# An antibody Fv against a cyclophilin TM1367-like protein

The target is a cyclophilin TM1367-like domain-containing protein from an unclassified Desulfotomaculum.

Target sequence: MKIIIESGASSWQATINQTPTGQLIFEALPFKCTANRWGKEIYFIIPVAADLEPGSTNVVSKGDLGYWPTGNAFCIFFGATPISEGNKIVAASAVNIFGSIAGDLESLDQVADGDEIYVKKA

Starting Fv, numbered sequentially along the heavy (H:) and light (L:) chains, with target residues left unprefixed: VH: QVQLVESGGGVVQPGRSLRLSCAASGFTFSKYSMHWVRQTPDRGLEWVAIIMHDGGIKFYADSVKGRFTISRDNYKNTLYLQMNSLRAEDTAVYFCARDQGPIFPSGYLDYWGQGTLVTVSS VL: DIQMTQSPSTLSASVGDRVTITCRASQSINNQLAWYQQKPGKAPKLLIYKASKLETGVPSRFSGSGSGTEFTLTISGLQPDDFVTYYCLQTGDRFTFGQGTKVEIK

In silico complex, binder last:
Amino acid sequence: MKIIIESGASSWQATINQTPTGQLIFEALPFKCTANRWGKEIYFIIPVAADLEPGSTNVVSKGDLGYWPTGNAFCIFFGATPISEGNKIVAASAVNIFGSIAGDLESLDQVADGDEIYVKKA
Amino acid sequence: QVQLVESGGGVVQPGRSLRLSCAASGFTFSKYSMHWVRQTPDRGLEWVAIIMHDGGIKFYADSVKGRFTISRDNYKNTLYLQMNSLRAEDTAVYFCARDQGPIFPSGYLDYWGQGTLVTVSS
Amino acid sequence: DIQMTQSPSTLSASVGDRVTITCRASQSINNQLAWYQQKPGKAPKLLIYKASKLETGVPSRFSGSGSGTEFTLTISGLQPDDFVTYYCLQTGDRFTFGQGTKVEIK
């Protein structure tokens, strides 16, 4: 399932997987939210409730899309968070990995804390 | 009103241990990540450690990793710093500080205690 | 690790002056920077977060700007209580304070 993430004049394509969380998020699109930064992570609150799934993790990969149940947050990981060590990207809590973002991950760094972010079906 | 009150500072010999406490009131302690920060006249402010609101993840400055342990008791609204194998360079005023939250860590420290002095000397 | 270079170390000024304090990060941190004020014998007080957002209850004579690697705190119309020390804090990769700037009365 393909989606588009937009902020300002920039956009990124992503793929949502077949997990229960992924299906719930896709069905609830579009979202218009305010971005938050946590190092090289962008996150925002979405109107989706889901529990932690088997395979949830707090060590993630570049390009992962994660869902954090406690915060109802859509998370985009594109590099180290403030609590990451070595080559690992460490989330603040375990997340459900529900997709991956494609393309130029480094351009995500232009999204500032407080910027508008828009997520829609492709 | 938010209040943070540190205690447990004192004079100790190198190699010994000390436990600091930070009593929190005026907010829902269990919803906020918490930090320890220390200060000396010659080195200024140095971040020491963070603990997530639920106690799940802890992260330390390299200078204290393996020697210090941050912990919390959300029933007693108390933050702790266990300091082992103390060195002269650990001499500082230690502050507890609240992450701006709630829930999501940001690293912006909006409320601080008054500090407690730790002196490590022969 | 991100290094923060804060300048100047000491700044002399008069009541009513406009002053700027600069922090420079060794790598881009976008807008993940805060400014703190610390009066003698007191804990630091948050003034600015997200590089430019004024914390509740902070006077409007304080303002922050910058993104990426260079950030400024501006105090427009210094008051007697402003002759104290200021620190920046980066939160983009771990947590690093600048060395501080003491603002002294001329």
């Amino acid at each position: 399932m393909k989606i588009i993430i937009e902020s300002g004049a920039s956009s990124w394509q992503a793929t949502i997987n077949q997990t229960p969380t992924g299906q719930l998020i896709f069905e609830a699109l579009p979202f218009k939210c305010t971005a938050n930064r946590w190092g090289k992570e962008i996150y925002f609150i979405i109107p989706v409730a889901a529990d932690l799934e088997p395979g949830s993790t707090n060590v993630v990969s570049k390009g992962d899309l994660g869902y954090w149940p406690t915060g109802n947050a859509f998370c985009i990981f594109f590099g180290a968070t403030p609590i990451s060590e070595g080559n690992k990207i460490v989330a603040a809590s375990a997340v459900n990995i529900f997709g991956s973002i494609a393309g130029d991950l480094e351009s995500l760094d232009q999204v500032a804390d407080g910027d508008e972010i828009y997520v829609k079906k492709a | 009103q938010v209040q943070l009150v540190e205690s447990g500072g004192g004079v100790v010999q190198p190699g010994r241990s000390l436990r600091l406490s930070c009593a929190a009131s005026g907010f829902t302690f269990s919803k906020y990540s918490m930090h320890w920060v220390r200060q000396t006249p010659d080195r200024g402010l140095e971040w020491v450690a963070i603990i997530m609101h639920d106690g799940g993840i802890k992260f330390y400055a390299d200078s204290v990793k393996g020697r210090f342990t941050i912990s919390r008791d959300n029933y007693k609204n108390t933050l702790y710093l266990q300091m082992n194998s103390l060195r002269a360079e650990d001499t500082a005023v230690y502050f507890c500080a609240r992450d701006q939250g709630p829930i999501f860590p940001s690293g912006y420290l909006d409320y601080w205690g008054q500090g407690t002095l730790v002196t490590v000397s022969s | 690790d991100i290094q923060m270079t804060q300048s100047p170390s000491t700044l002399s000024a008069s009541v009513g002056d406009r002053v700027t304090i600069t922090c420079r990060a060794s790598q881009s941190i976008n807008n993940q920077l805060a400014w703190y004020q610390q009066k003698p014998g007191k804990a630091p007080k948050l003034l600015i977060y997200k590089a430019s957002k004024l914390e509740t209850g902070v006077p409007s004579r304080f303002s922050g700007s910058g993104s990426g690697t260079e950030f400024t705190l501006t105090i427009s119309g210094l008051q007697p209580d402003d002759f104290v020390t200021y620190y920046c804090l980066q939160t983009g990769d771990r947590f690093t304070f600048g060395q501080g700037t003491k603002v002294e009365i001329k």

All structures and binding outcomes here are computed predictions, not measurements.

## CDR-H2 and the light-chain loops

Trial 1 pairs H:I57->V with L:R94->H, which improves predicted affinity for the target. Valine is one carbon smaller than isoleucine but still rests against A92. In CDR-L3, histidine keeps the arginine's main-chain hydrogen bond with P82 and adds one to the backbone of S84. Nearby, H:M52 picks up W38 as L:F95 loses it. The extra bond may secure this target loop, though we cannot separate the two mutations. Both carry forward into the reference, our best design so far.

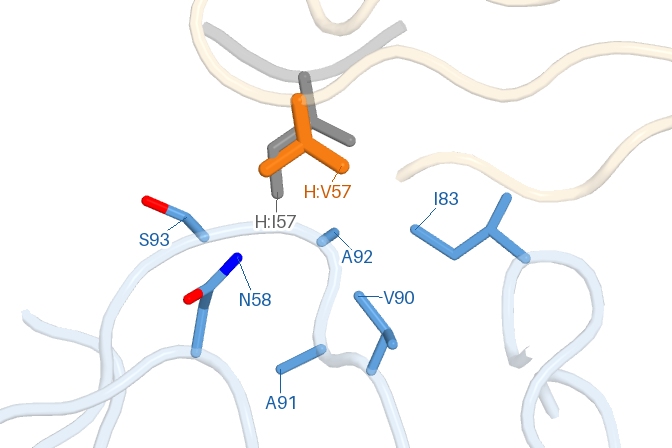
H:I57->V near N58, I83 and A92, with the old side chain gray, the new one orange and target residues blue. Here and below, any dashes link polar atoms that lie close in one sampled model; the text counts only contacts that most of the models share.

For trial 2, let's talk about H:I50->V with L:S28->H. The pair badly hurts predicted binding. In the reference, H:I50 only grazes I83, and L:S28 lies at the edge of K40 and D109. The variant cannot be placed reliably on the target, so there are no new contacts to interpret, and such faint old ones do not explain the loss. We keep the reference.

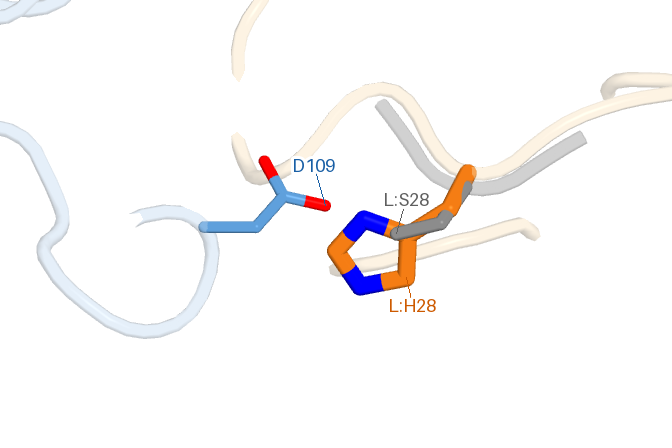
L:S28->H shown with D109.

## CDR-H3 and its neighboring loops

The thing to know about trial 3, H:F104->V with H:P105->V, is that it greatly weakens the modelled interaction. The H:F104 ring covers a largely hydrophobic patch made of Y43, I45, W68, G71 and A73, whereas valine just brushes Y43 and W68. H:V105 preserves the proline's packing on W38 and A92 and makes a backbone hydrogen bond to W38, while L:N30 loses D109 and A112. The uncovered patch is the likeliest cause, although removing proline may also loosen the loop. Neither mutation is kept.

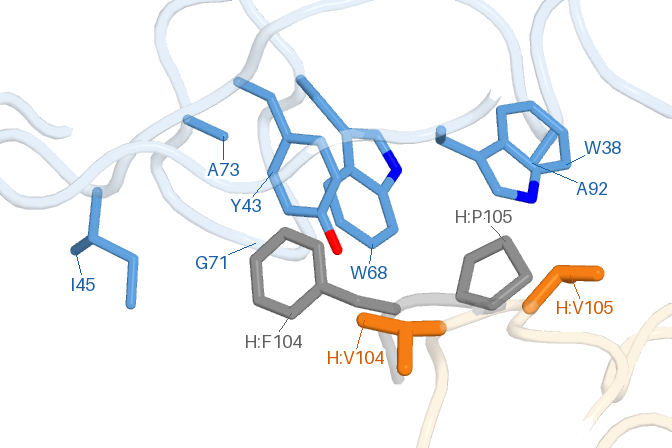
H:F104->V and H:P105->V among W38, Y43, I45, W68 and A92.

Swap in H:D54->L for trial 4 and the Fv ends up a weaker predicted binder. This CDR-H2 aspartate only skims S93, and leucine finds no lasting partner. Across the interface, the main-chain bond between L:H94 and P82 disappears. Aspartate may help shape its own loop, but the local contacts say little about the cause. H:D54 stays.

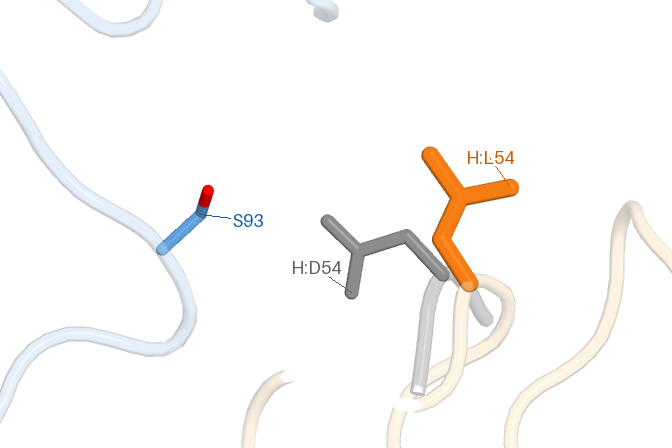
H:D54->L shown with S93.

Trial 5 tests L:G92->Y, and the predicted verdict is beneficial. Glycine, with no side chain, makes only glancing contact with G39, K40, A80 and P82. Tyrosine lies against G39 and hydrogen-bonds to D109. A target glycine leaves its backbone exposed, which suits a flat ring, so the gain probably comes from filling that space. It comes even though L:N30 lets go of D109 and A112, and H:M52 of W38. L:Y92 joins the reference.

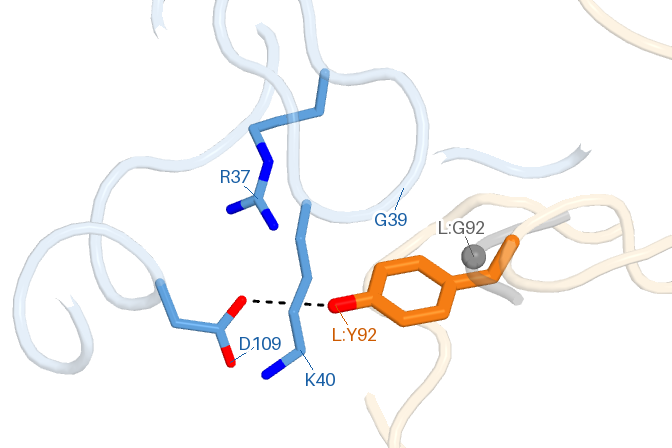
L:G92->Y beside R37, G39, K40 and D109.

Trial 6 combines H:I103->L with H:F104->L, which sharply weakens predicted affinity. H:L103 sits on W68 and T70 just as isoleucine does. H:L104 holds Y43 and W68 but gives up I45, G71 and A73. The hydrogen bonds from H:P105 to W38 and from L:H94 to S84 also go, while the light chain gains contacts with R37, K40 and D109. Those gains do not appear to make up for poorer seating of CDR-H3, and the pair is dropped.

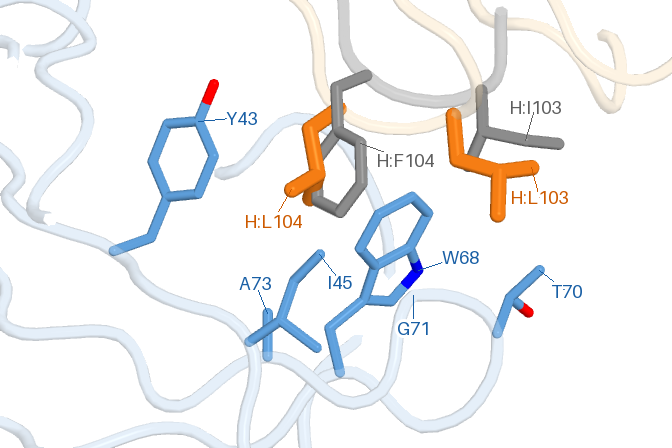
H:I103->L and H:F104->L against Y43, I45, W68, T70 and A73.

## Around T70 and the P82 loop

In trial 7 we turn to H:H53->F with L:D93->Y. Together they help predicted binding. In CDR-H2, histidine hardly reaches W68 and T70, while phenylalanine packs against both. In CDR-L3, aspartate's slight contact with T81 and P82 gives way to a tyrosine lying on A80 and S84. Each mutation turns a marginal polar residue into a larger packing surface, and removing the aspartate may also ease repulsion near E85. Either could account for the gain, and both enter the reference.

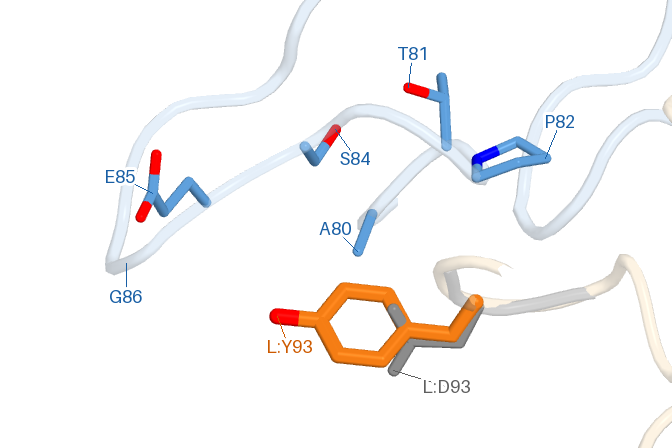
L:D93->Y along the target loop from A80 to G86.

What matters about trial 8, H:D54->E with H:F104->L, is that it weakens the modelled interaction severely. The longer glutamate reaches S93 and forms a hydrogen bond that aspartate lacks, and H:M52 gains W38. Leucine, however, again covers only Y43 and W68. A new polar bond, which must compete with water, is probably poor compensation for lost hydrophobic burial, and glutamate may carry a cost of its own. The reference stands.

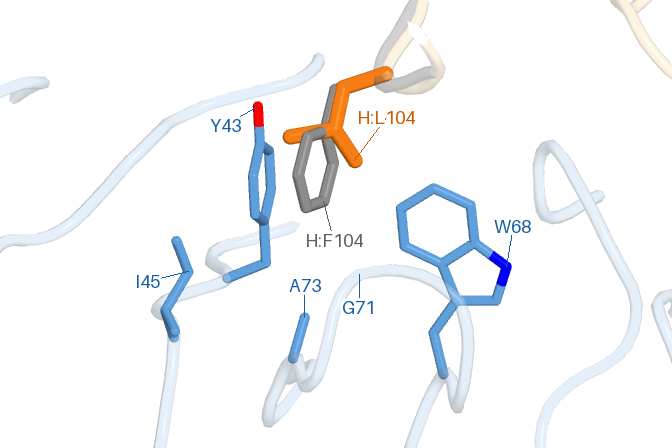
H:F104->L facing Y43, I45, W68, G71 and A73.

Put in H:K58->T and L:T91->V for trial 9, and the Fv is predicted to bind much like the reference. Neither lysine nor threonine at H:58 engages the target consistently, and valine at L:91 grazes P82 as the similarly shaped threonine does. Elsewhere, H:M52 gains W38, L:Q32 loses it, and L:Y92 touches K40. Both mutated side chains seem too peripheral to matter much, and neither is adopted.

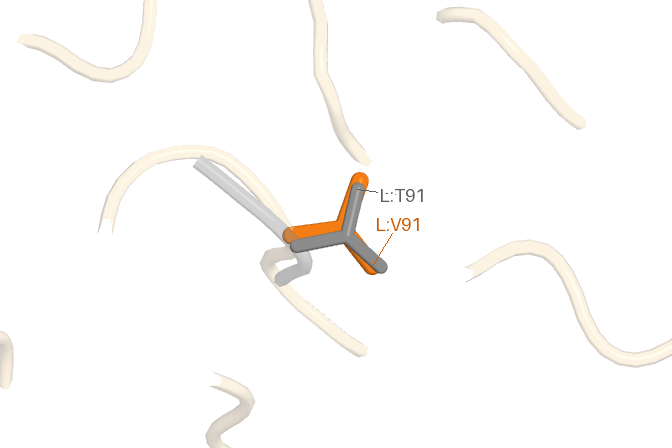
L:T91->V, with no target residue close enough to draw.

Trial 10 takes H:F104->L alone, and the computed verdict is detrimental. Leucine retains Y43 and W68 and loses I45, G71 and A73, with no other contact changing. This isolates the position: being hydrophobic is not enough, presumably because a branched chain cannot span the patch as the ring does. The penalty is milder than in trials 6 and 8, hinting that H:I103->L and H:D54->E add costs there, although trial 6 uses an earlier reference. H:F104 stays.

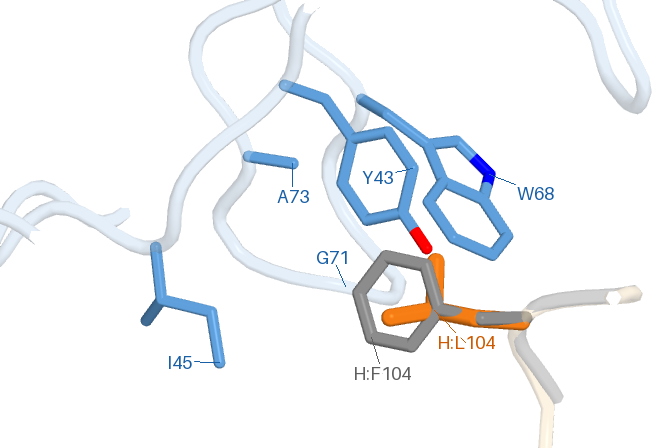
H:F104->L on its own, with Y43, I45, W68, G71 and A73.

Trial 11, H:F53->M with L:T91->M, leaves predicted affinity about as it is. Methionine at H:53 keeps T70 but loses the ring's contact with W68, while H:M52 gains W38. At L:91, even the longer side chain only brushes P82. Unless the effects cancel, H:53 does not strictly need an aromatic residue. The reference is unchanged.

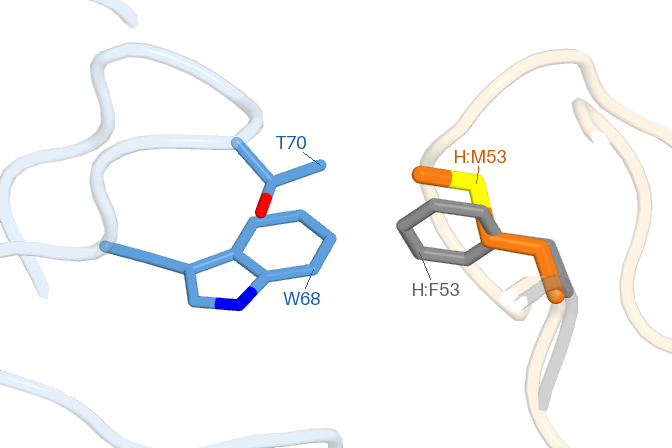
H:F53->M beside W68 and T70.

For trial 12, consider L:Y93->F with L:F95->Y. The pair makes no real difference to predicted binding. One ring loses a hydroxyl and the other gains one, yet L:93 still lies on A80 and S84, and L:95 on P82 and I83. That suggests the rings do the work along this loop, with the hydroxyls largely incidental. We retain L:Y93 and L:F95.

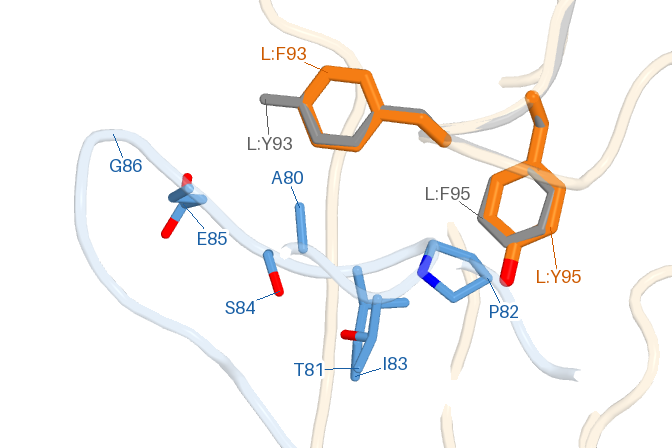
L:Y93->F and L:F95->Y along A80, P82, I83 and S84.

## The W68 patch and the CDR-L3 contacts

The point about trial 13, H:F53->Y with H:F104->M, is that it weakens the modelled interaction. Tyrosine preserves the packing on W68 and T70 and adds a hydrogen bond to T70. Methionine, flexible as it is, reaches only Y43 and W68, just like leucine. The lost cover over I45, G71 and A73 is the more plausible cause, and any benefit from the tyrosine is hidden. Neither carries forward.

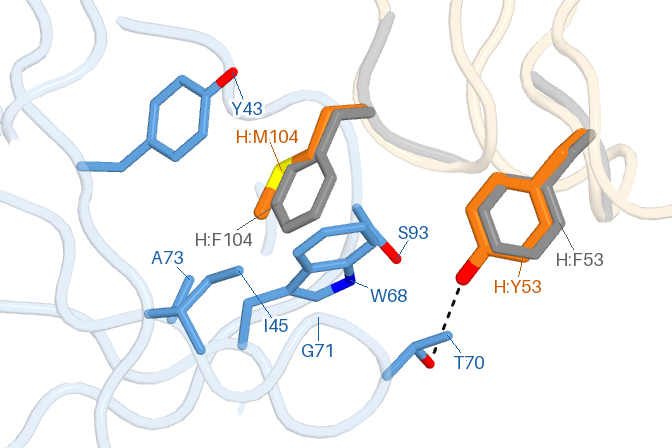
H:F53->Y and H:F104->M with Y43, I45, W68, T70 and A73.

With H:I50->S and L:Y92->I in trial 14, the Fv ends up a much weaker predicted binder. Serine loses the faint touch on I83. Isoleucine still packs on G39, which by now is the tyrosine's only steady contact. Meanwhile H:M52 slips off I83 and H:F104 off A73. As in trial 2, H:I50 has been made smaller, so it may support the surrounding loops. It is never changed alone, however, and losing the L:Y92 ring could matter too. Both mutations are set aside.

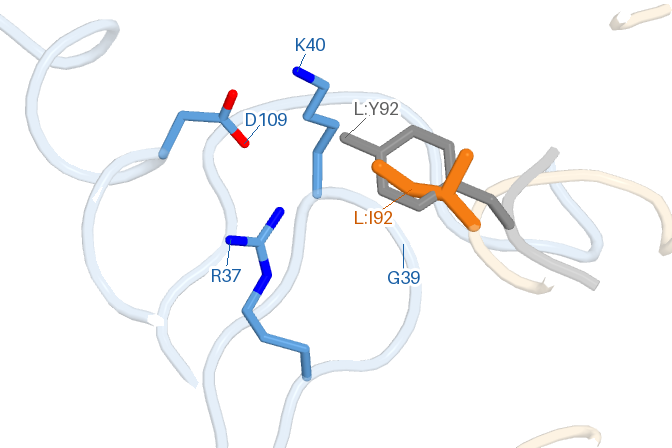
L:Y92->I near R37, G39, K40 and D109.

Trial 15 brings H:F104->Y with L:Y93->W, and the predicted effect is unfavorable. Tyrosine keeps Y43 and W68 but loses I45, G71 and A73 despite having the same ring, perhaps because its hydroxyl cannot be accommodated there. Tryptophan trades packing on A80 and S84 for a hydrogen bond to the S84 backbone. H:I103 also loses T70, while L:Y92 gains K40. Either mutation could contribute, and the reference holds.

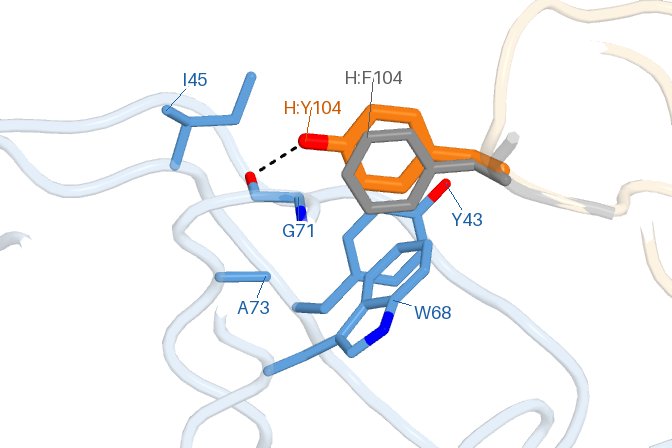
H:F104->Y against Y43, I45, W68, G71 and A73.

## The assembled interface

The best design is the one from trial 7, carrying H:H53->F, H:I57->V, L:G92->Y, L:D93->Y and L:R94->H. It is predicted to bind far better than the starting Fv, and its interface is modelled with confidence.

Final sequences: VH: QVQLVESGGGVVQPGRSLRLSCAASGFTFSKYSMHWVRQTPDRGLEWVAIIMFDGGVKFYADSVKGRFTISRDNYKNTLYLQMNSLRAEDTAVYFCARDQGPIFPSGYLDYWGQGTLVTVSS VL: DIQMTQSPSTLSASVGDRVTITCRASQSINNQLAWYQQKPGKAPKLLIYKASKLETGVPSRFSGSGSGTEFTLTISGLQPDDFVTYYCLQTYYHFTFGQGTKVEIK

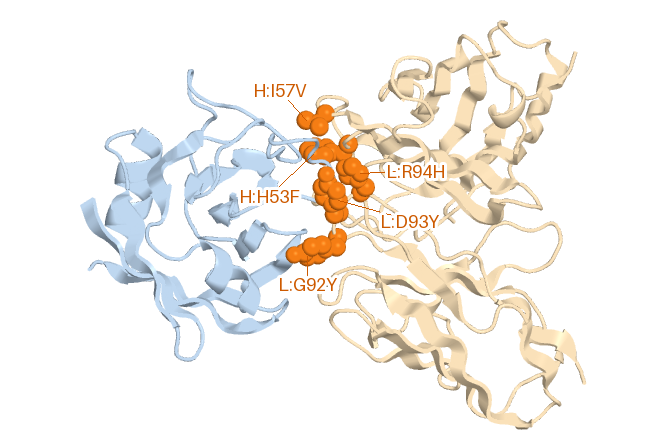
The whole final complex, with the target pale blue, the binder pale orange and the side chains that differ from the start as orange spheres.

## What this target wants

Above all, the predictions favor phenylalanine at H:104, spanning Y43, I45, W68, G71 and A73. Every replacement tried covers less of that patch, and every variant carrying one fares worse, though only leucine is tested alone. Around it, they favor nonpolar packing: H:I103 and H:F53 on W68 and T70, H:P105 on W38 and A92, and H:V57 on N58 and A92.

In CDR-L3, they favor rings laid against the target's loops. Tyrosine at L:92, over G39, is the one gain traced to a single mutation. Phenylalanine and tyrosine appear about equivalent at L:93 and L:95, and L:H94 between them bonds to the backbone of P82 and S84.

H:M52 and H:F59 on I83, the L:Q32 bond to G39, and the salt bridges from H:K65 to E85 and L:K50 to D113 complete the modelled interface, but none is tested by mutation. Nor is H:D62, whose negative charge sits close to E85.

H:58 and L:91 seem tolerant but offer little. The predictions argue against giving up H:F104's packing, even with a hydrogen bond gained elsewhere, and for caution in replacing H:D54 or shrinking H:I50, however little those two touch the target.